Tuning a minibinder against a Bradyrhizobium RlpA-like protein

The starting design is a 92-residue helical minibinder that rests its second and third helices against a loop-rich face of the target, an RlpA-like protein double-psi beta-barrel domain-containing protein from Bradyrhizobium. All structures and outcomes here are a model's predictions, plausible but unverified by experiment.

Target sequence: MRAQPTLLYCLTIFSLSAFSVAHAESGLASYYGYGKAARSGELTCAHRTRPFGSVLKVSYSGRTIQCRVNDRGPFIRGRIVDLSVPAARALGMMSAGVVRVSVE

Starting design: DEYEEILGRMLEVADEAPEAEHREALRLSVEAVRGQLQLALAGRIDVEELREMIQGSLARFARQFDDPEIRARFGRLGEIAEELLDLAEAEQ

Co-folded model of the target and the binder:
Amino acid sequence: MRAQPTLLYCLTIFSLSAFSVAHAESGLASYYGYGKAARSGELTCAHRTRPFGSVLKVSYSGRTIQCRVNDRGPFIRGRIVDLSVPAARALGMMSAGVVRVSVE
Amino acid sequence: DEYEEILGRMLEVADEAPEAEHREALRLSVEAVRGQLQLALAGRIDVEELREMIQGSLARFARQFDDPEIRARFGRLGEIAEELLDLAEAEQ
Repeated sequence: MRAQPTLLYCLTIFSLSAFSVAHAESGLASYYGYGKAARSGELTCAHRTRPFGSVLKVSYSGRTIQCRVNDRGPFIRGRIVDLSVPAARALGMMSAGVVRVSVE
Repeated sequence: DEYEEILGRMLEVADEAPEAEHREALRLSVEAVRGQLQLALAGRIDVEELREMIQGSLARFARQFDDPEIRARFGRLGEIAEELLDLAEAEQ
């Protein structure tokens, strides 16, 4: 009789999938820049609720970058994240200014 | 403890806002100031960068509202934040 490894695999996949989906959100992003962080090329972001120091995955047009939360806001309806200038540049959204992103 | 006294005064400005949405944004702004201060106290940024982050952040938040009442409150937060920045500078 064959063991059913599929059942164990499904349980582990379910746990990981549920955790991932709980953090995904979609909305508009713009960018910000202050001081040395903007000049140093550091990838940072602003978010209303994610903990300071946590890392967000932000996706736009098939590109994904990671940024560290160092600010709050934005407080504009429909905007879910603001990116540091280096992060916005790496994501390729500078010329558009405001773009729809997915945040994990 | 002196930082907490200054932050508490900033929270009083936030808590006095008449609109619930404005109170929430102002409270989150004070949370951002606290988080940025903690970066400076941990040596992750210097006081010059802390000043630029705090004042830049408060100015950015103010511009996200059309209501002069909340804009004035962000201005008052900026004024109180200078006391926090002066304290951090003295400890540098």

The binder's Leu28 and Phe61 pack on target Arg72 and Phe75, while its Gln36, Ser57 and Arg60 make polar contacts with target Asp71. Its Asp46 and Glu49 meet target Lys36. Each step modifies the best design so far, initially this one.

Consider p.Leu28Arg, which replaces the helix 2 leucine lying against target Arg72 and Phe75. Predicted binding is far worse. The arginine still touches both, but it brings a positive charge next to that of Arg72, and repulsion probably adds to the cost of losing the leucine's fit.

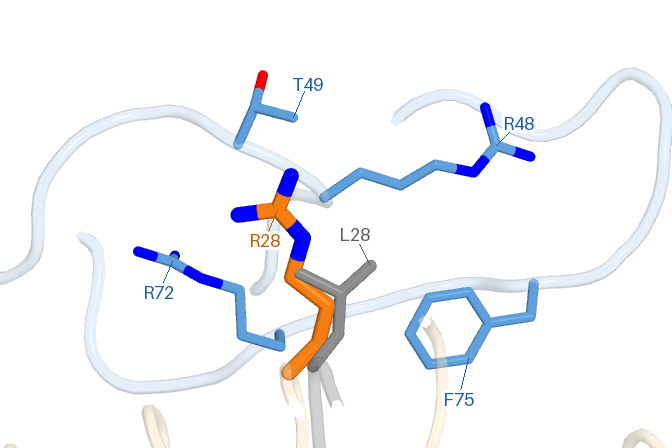
The p.Leu28Arg swap, with the old side chain gray, the new one orange, and target residues including Arg72 and Phe75 blue. Here and below, any dashes link polar atoms that lie close in one sampled model; a bond that most other predictions lack is treated as absent in the text.

The swap p.Asp46Ala removes a loop aspartate that forms a salt bridge with target Lys36. Following it, the target is expected to be bound worse than by the starting design. Alanine makes no lasting contact, so the missing charge pair is the likely cause.

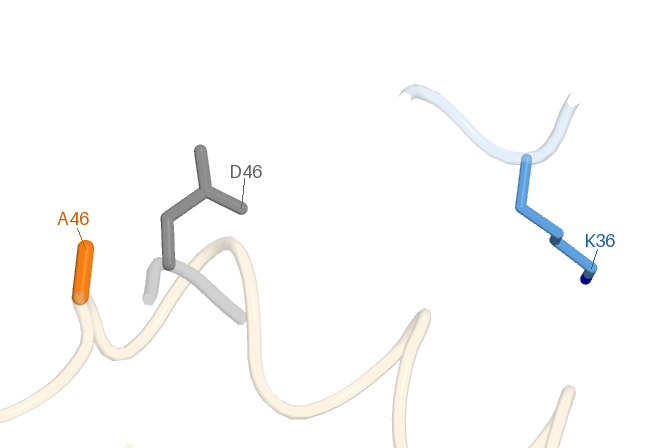
The p.Asp46Ala swap beside target Lys36.

With p.Ala32Trp, a small helix 2 residue touching target Arg72 becomes the largest available. Computed affinity turns out far lower. The model cannot place the binder reliably, which suggests there is no room here for an indole ring.

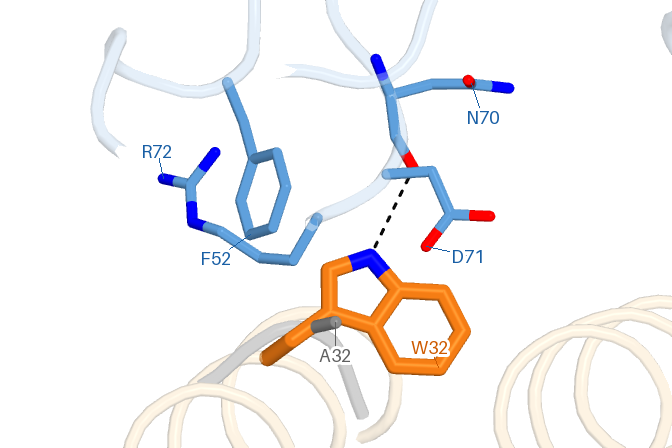
The p.Ala32Trp swap with target Phe52, Asn70, Asp71 and Arg72.

Consider p.Ser29Tyr, p.Asp46Lys and p.Gln64Val together. The serine grazes target Phe75, the aspartate pairs with target Lys36, and the glutamine hydrogen-bonds to the Phe75 backbone while touching target Ile76. Modelled binding worsens sharply, with no dependable pose. Putting lysine opposite lysine is a plausible contributor, but the three effects cannot be separated.

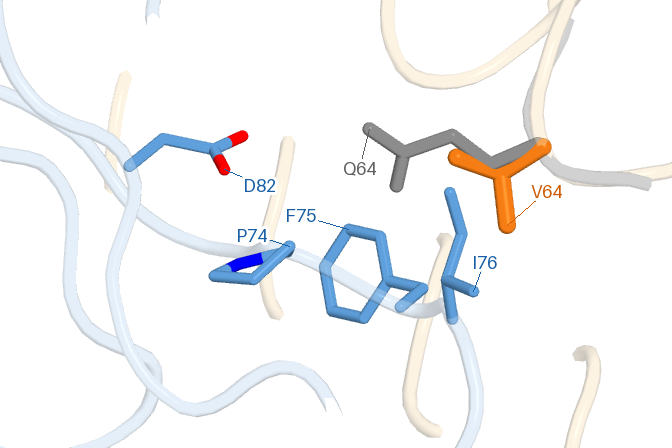
The p.Gln64Val swap, overlaid on the earlier pose, near target Pro74, Phe75 and Ile76.

In helix 2, p.Glu31Tyr replaces a glutamate that is salt-bridged to target Arg72. Afterward, the target is predicted to be held far more weakly, and the binder's position becomes uncertain. A neutral, bulky ring presumably cannot stand in for the acid that balances the arginine's charge.

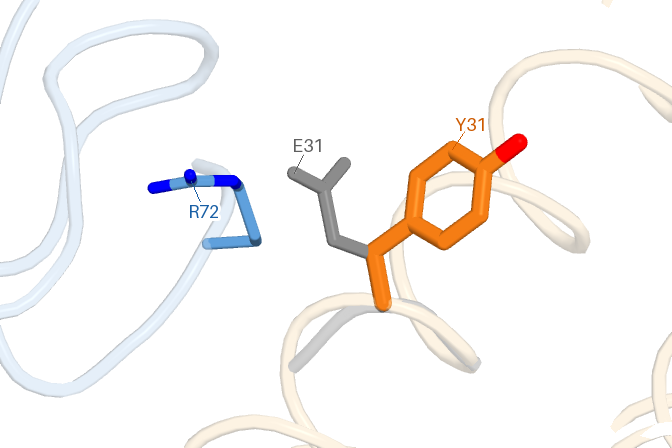
The p.Glu31Tyr swap, overlaid on the earlier pose, beside target Arg72.

In helix 3, p.Ser57Gln lengthens a residue that hydrogen-bonds to target Asp71. Predicted affinity comes out much lower, and no clear binding arrangement emerges. Glutamine can donate hydrogen bonds too, so the trouble is probably its extra length in a tight spot.

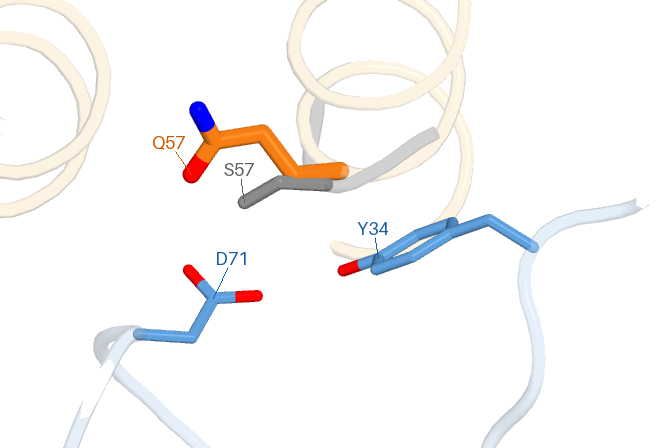
The p.Ser57Gln swap with target Tyr34 and Asp71.

Take p.Arg44Met, which removes a loop arginine sitting near the similarly charged target Arg68. It tends to worsen modelled binding. Methionine finds no consistent partner on the target. Relieving a repulsion would ordinarily help, and the contacts do not explain this result.

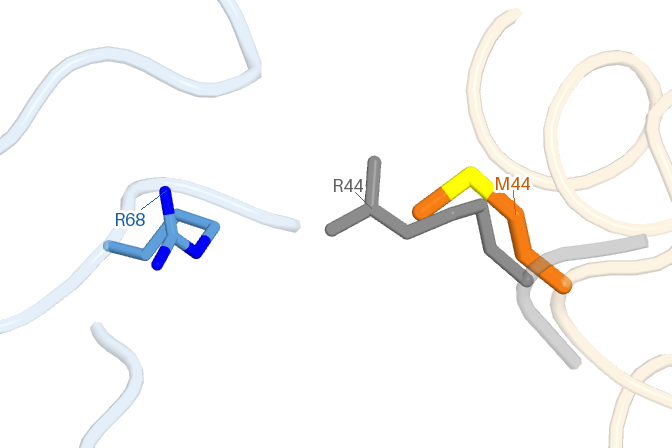
The p.Arg44Met swap near target Arg68.

The swap p.Leu28Phe puts an aromatic ring in place of the leucine touching target Arg72 and Phe75. Following it, the target should be bound far worse, according to the model. The ring keeps Phe75 but loses Arg72, and a new salt bridge from binder Glu52 to target Arg39 does not compensate. Shape seems to matter here as well as hydrophobicity.

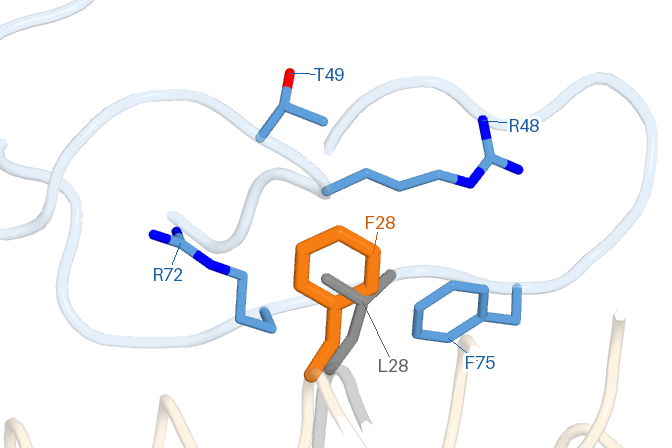
The p.Leu28Phe swap with target Arg48, Thr49, Arg72 and Phe75.

Combining p.Leu28Phe, p.Glu31Ala and p.Ala32Ser changes three neighbors of target Arg72: the leucine and alanine that lie against it and the glutamate that pairs with it. Computed affinity is far lower, without a trustworthy pose. The phenylalanine is very costly alone, so this says little about the other two swaps.

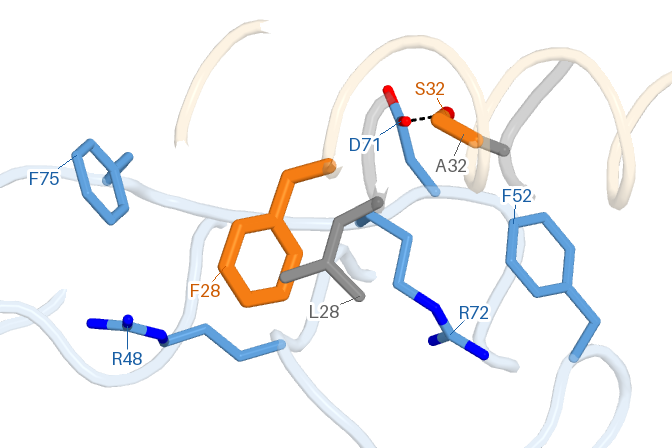
The p.Leu28Phe and p.Ala32Ser swaps near target Phe52, Arg72 and Phe75.

Consider p.Leu28Asp, p.Ala32Gln and p.Phe61Tyr. All three original residues contact target Arg72, and the leucine and phenylalanine also cover target Phe75. Predicted binding falls steeply, and the binder has no settled placement. Adding several polar groups to a close-packed, nonpolar patch may be responsible.

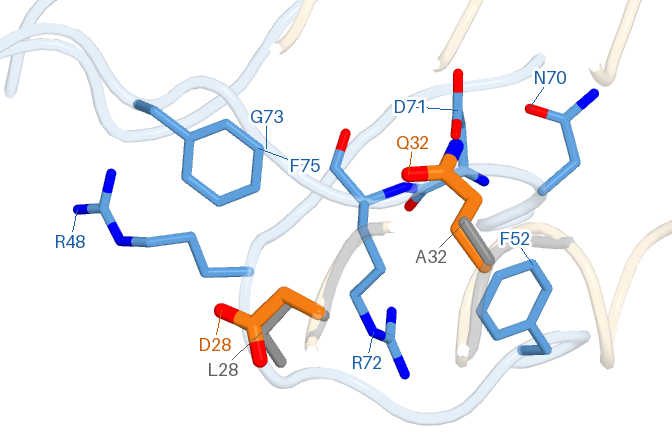
The p.Ala32Gln and p.Leu28Asp swaps, overlaid on the earlier pose, near target Asp71, Arg72 and Phe75.

The swap p.Leu39Arg changes a helix 2 leucine that has no regular contact with the target. Following it, the target is predicted to be bound better, making this the best design so far. The arginine lies near target Arg68, a like charge that cannot explain the gain. The benefit may be indirect, since binder Glu31 now reaches target Phe52 and binder Met53 reaches target Tyr34.

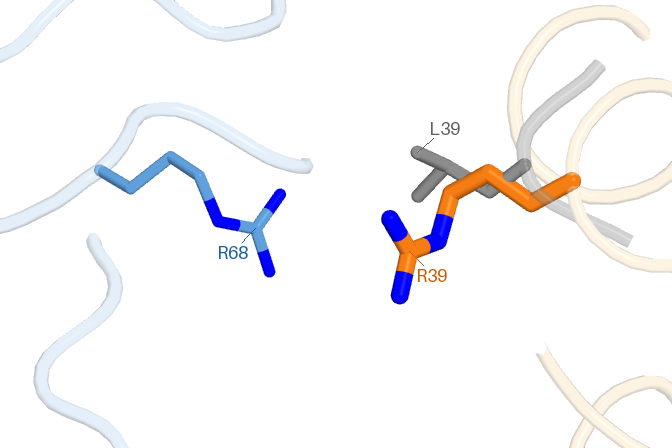
The p.Leu39Arg swap near target Arg68.

With that arginine carried forward, p.Phe61Thr shrinks the helix 3 residue resting on target Arg72 and Phe75. Modelled affinity turns out about the same, and the swap is not kept. Threonine retains only Phe75, while binder Ala32 picks up target Phe52. The large ring is apparently dispensable.

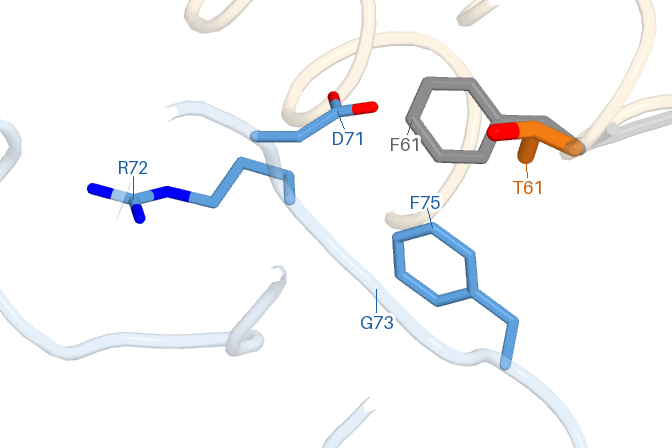
The p.Phe61Thr swap with target Arg72, Gly73 and Phe75.

Consider p.Glu52Tyr in helix 3, where the glutamate now hydrogen-bonds to the backbone of target Lys36 and pairs with target Arg39. Predicted binding worsens greatly. Tyrosine only brushes target Tyr34 and Lys36, likely a poor exchange for well-placed polar contacts with this basic stretch.

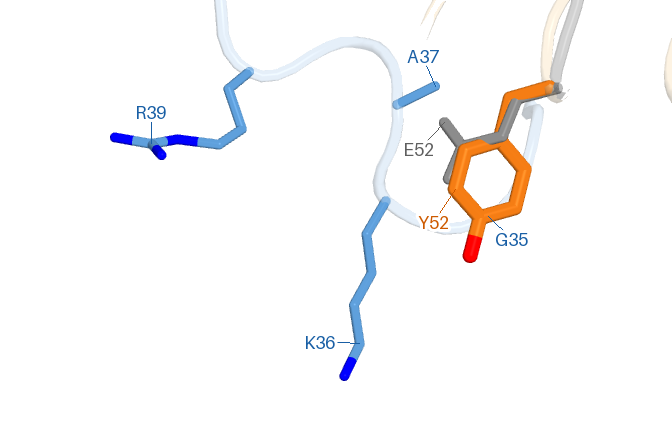
The p.Glu52Tyr swap with target Gly35, Lys36, Ala37 and Arg39.

Next come p.Leu28Glu, p.Glu31Phe and p.Glu52Asp. On the target, the leucine touches Arg72 and Phe75, the first glutamate Phe52 and Arg72, and the second Lys36 and Arg39. Following these swaps, the expected hold is far weaker, with no convincing pose. Both glutamates' salt bridges and a nonpolar contact are at risk together, so no single swap can be blamed.

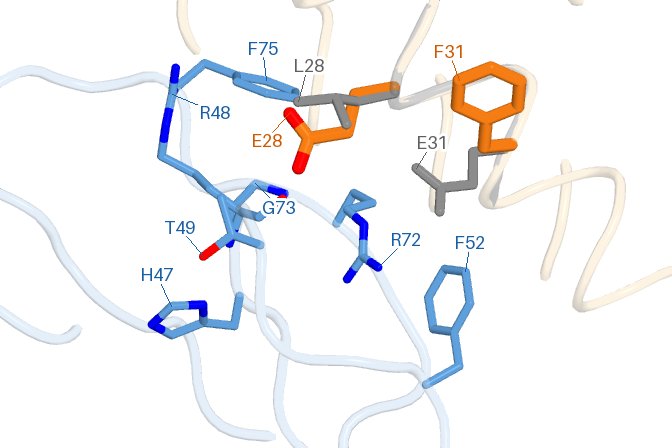
The p.Leu28Glu and p.Glu31Phe swaps, overlaid on the earlier pose, near target Phe52, Arg72 and Phe75.

The swap p.Glu49Ile replaces a helix 3 glutamate leaning on target Lys36. Computed affinity ends up lower. Isoleucine touches target Ala37 instead, and binder Met53 also moves to Ala37, leaving target Tyr34. An acid probably suits the nearby lysine even without a salt bridge.

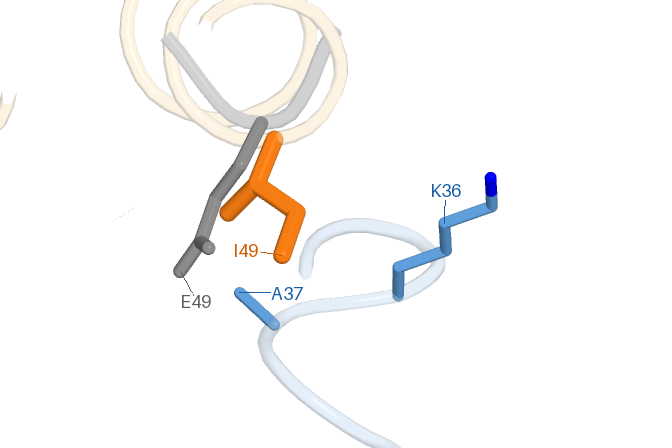
The p.Glu49Ile swap beside target Lys36 and Ala37.

Take p.Ala32Gly, which strips the methyl group from the residue lying against target Arg72. It improves predicted binding and joins p.Leu39Arg in the best design so far. Glycine only skims target Phe52 and Arg72, but the binder's Gln36, Glu49 and Met53 gain contacts with the target's Phe52, Lys36 backbone and Asn70, respectively. Binder Arg39 moves clear of target Arg68, while binder Leu28 and Glu31 lose their packing against target Arg72 and Phe52. Glycine usually destabilizes a helix, but the space it frees may let this one settle better.

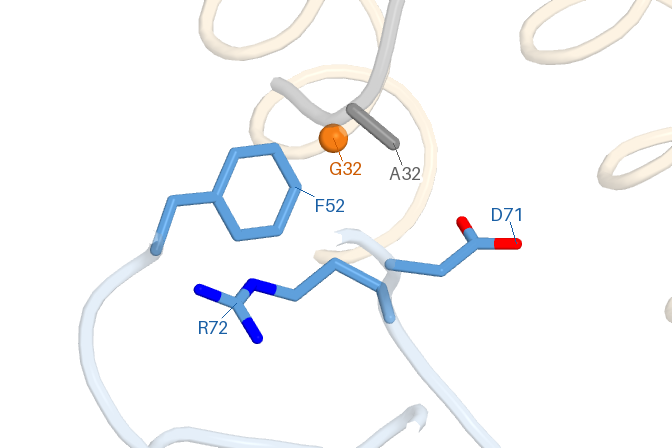
The p.Ala32Gly swap with target Phe52, Asp71 and Arg72.

Another step combines p.Asp46Ser, p.Gly56Glu and p.Phe61Arg. The aspartate pairs with target Lys36, the glycine grazes target Tyr34, and the phenylalanine covers target Arg72, Gly73 and Phe75. Afterward, the target is predicted to be bound far worse. Serine loses the salt bridge, yet the new glutamate meets the target's Tyr34 and Gly35 backbone, and the arginine bonds to its Arg72 backbone and Asp82. Binder Glu48 takes up target Lys36 as binder Glu49 lets go. Losing the aspartate probably contributes, as it does alone, and burying new charges may cost more than their contacts repay.

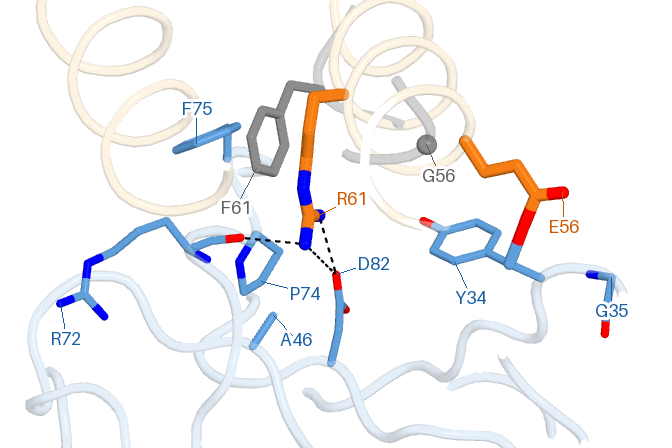
The p.Phe61Arg and p.Gly56Glu swaps with target Tyr34, Gly35, Arg72, Phe75 and Asp82.

On its own, p.Leu28Glu replaces a leucine that now rests on target Phe75 only. Modelled affinity turns out far lower, and the pose is unresolved. A carboxylate is presumably a poor partner for that ring, even with target Arg72 in the neighborhood.

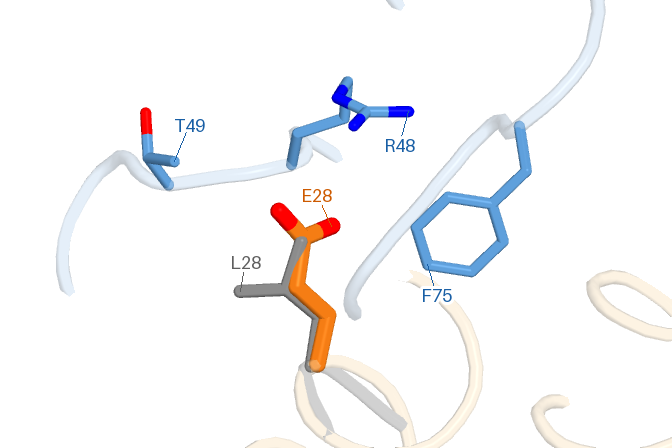
The p.Leu28Glu swap, overlaid on the earlier pose, near target Arg48, Thr49 and Phe75.

Consider p.Gly8Ala, p.Asp15Asn and p.Phe61Gln. The first two sit in helix 1 without lasting target contacts, while the phenylalanine lies over target Arg72, Gly73 and Phe75. Predicted binding improves, and all three are kept. Glutamine still touches Phe75 and hydrogen-bonds to the backbones of Arg72 and Phe75. The binder's Ser29, Gln36 and Arg39 gain contacts with target Phe75, Asp71 and Phe52, respectively, while a few others lapse, including binder Ala25 on Phe75. The backbone bonds are an attractive explanation, but alanine may also steady helix 1, and no swap is tested separately.

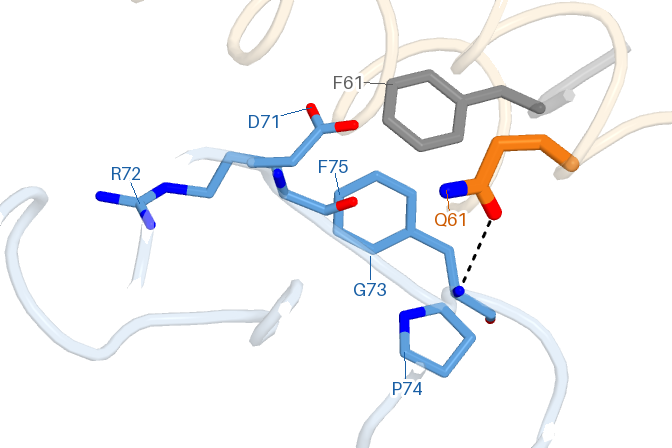
The p.Phe61Gln swap beside the target loop from Asp71 to Phe75.

That makes the overall best design the one carrying p.Gly8Ala, p.Asp15Asn, p.Ala32Gly, p.Leu39Arg and p.Phe61Gln. It is predicted to bind far better than the start, with a confidently modelled interface.

Final design: DEYEEILARMLEVANEAPEAEHREALRLSVEGVRGQLQRALAGRIDVEELREMIQGSLARQARQFDDPEIRARFGRLGEIAEELLDLAEAEQ

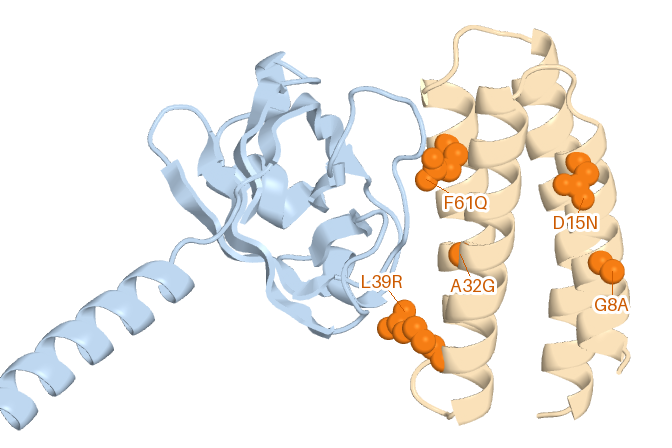
The final complex, with the target pale blue, the binder pale orange, and side chains that differ from the start as orange spheres.

The predictions favor a binder that fits closely around the target loop from Asn70 to Ile76. Binder position 28 does best as leucine against target Phe75, with arginine, glutamate and phenylalanine all far worse. Position 32 favors something tiny, with glycine ahead of alanine, and position 57 prefers serine to glutamine. Position 61 tolerates threonine and, in the best design, holds a glutamine that bonds to the loop's backbone. Binder Gln36, Met53 and Arg60 also carry the modelled interface, the arginine pairing with target Asp71 and Asp82, though none of them is varied.

Toward target Lys36 and Arg39, the predictions favor acids at binder positions 46, 49 and 52. They also prefer glutamate to tyrosine at binder position 31, and arginine at 39 and 44 despite the nearby target Arg68, so a like charge is not automatically worth removing. What they discourage is added bulk at 28, 32 or 57, charge at 28, and trading the interface acids for neutral side chains.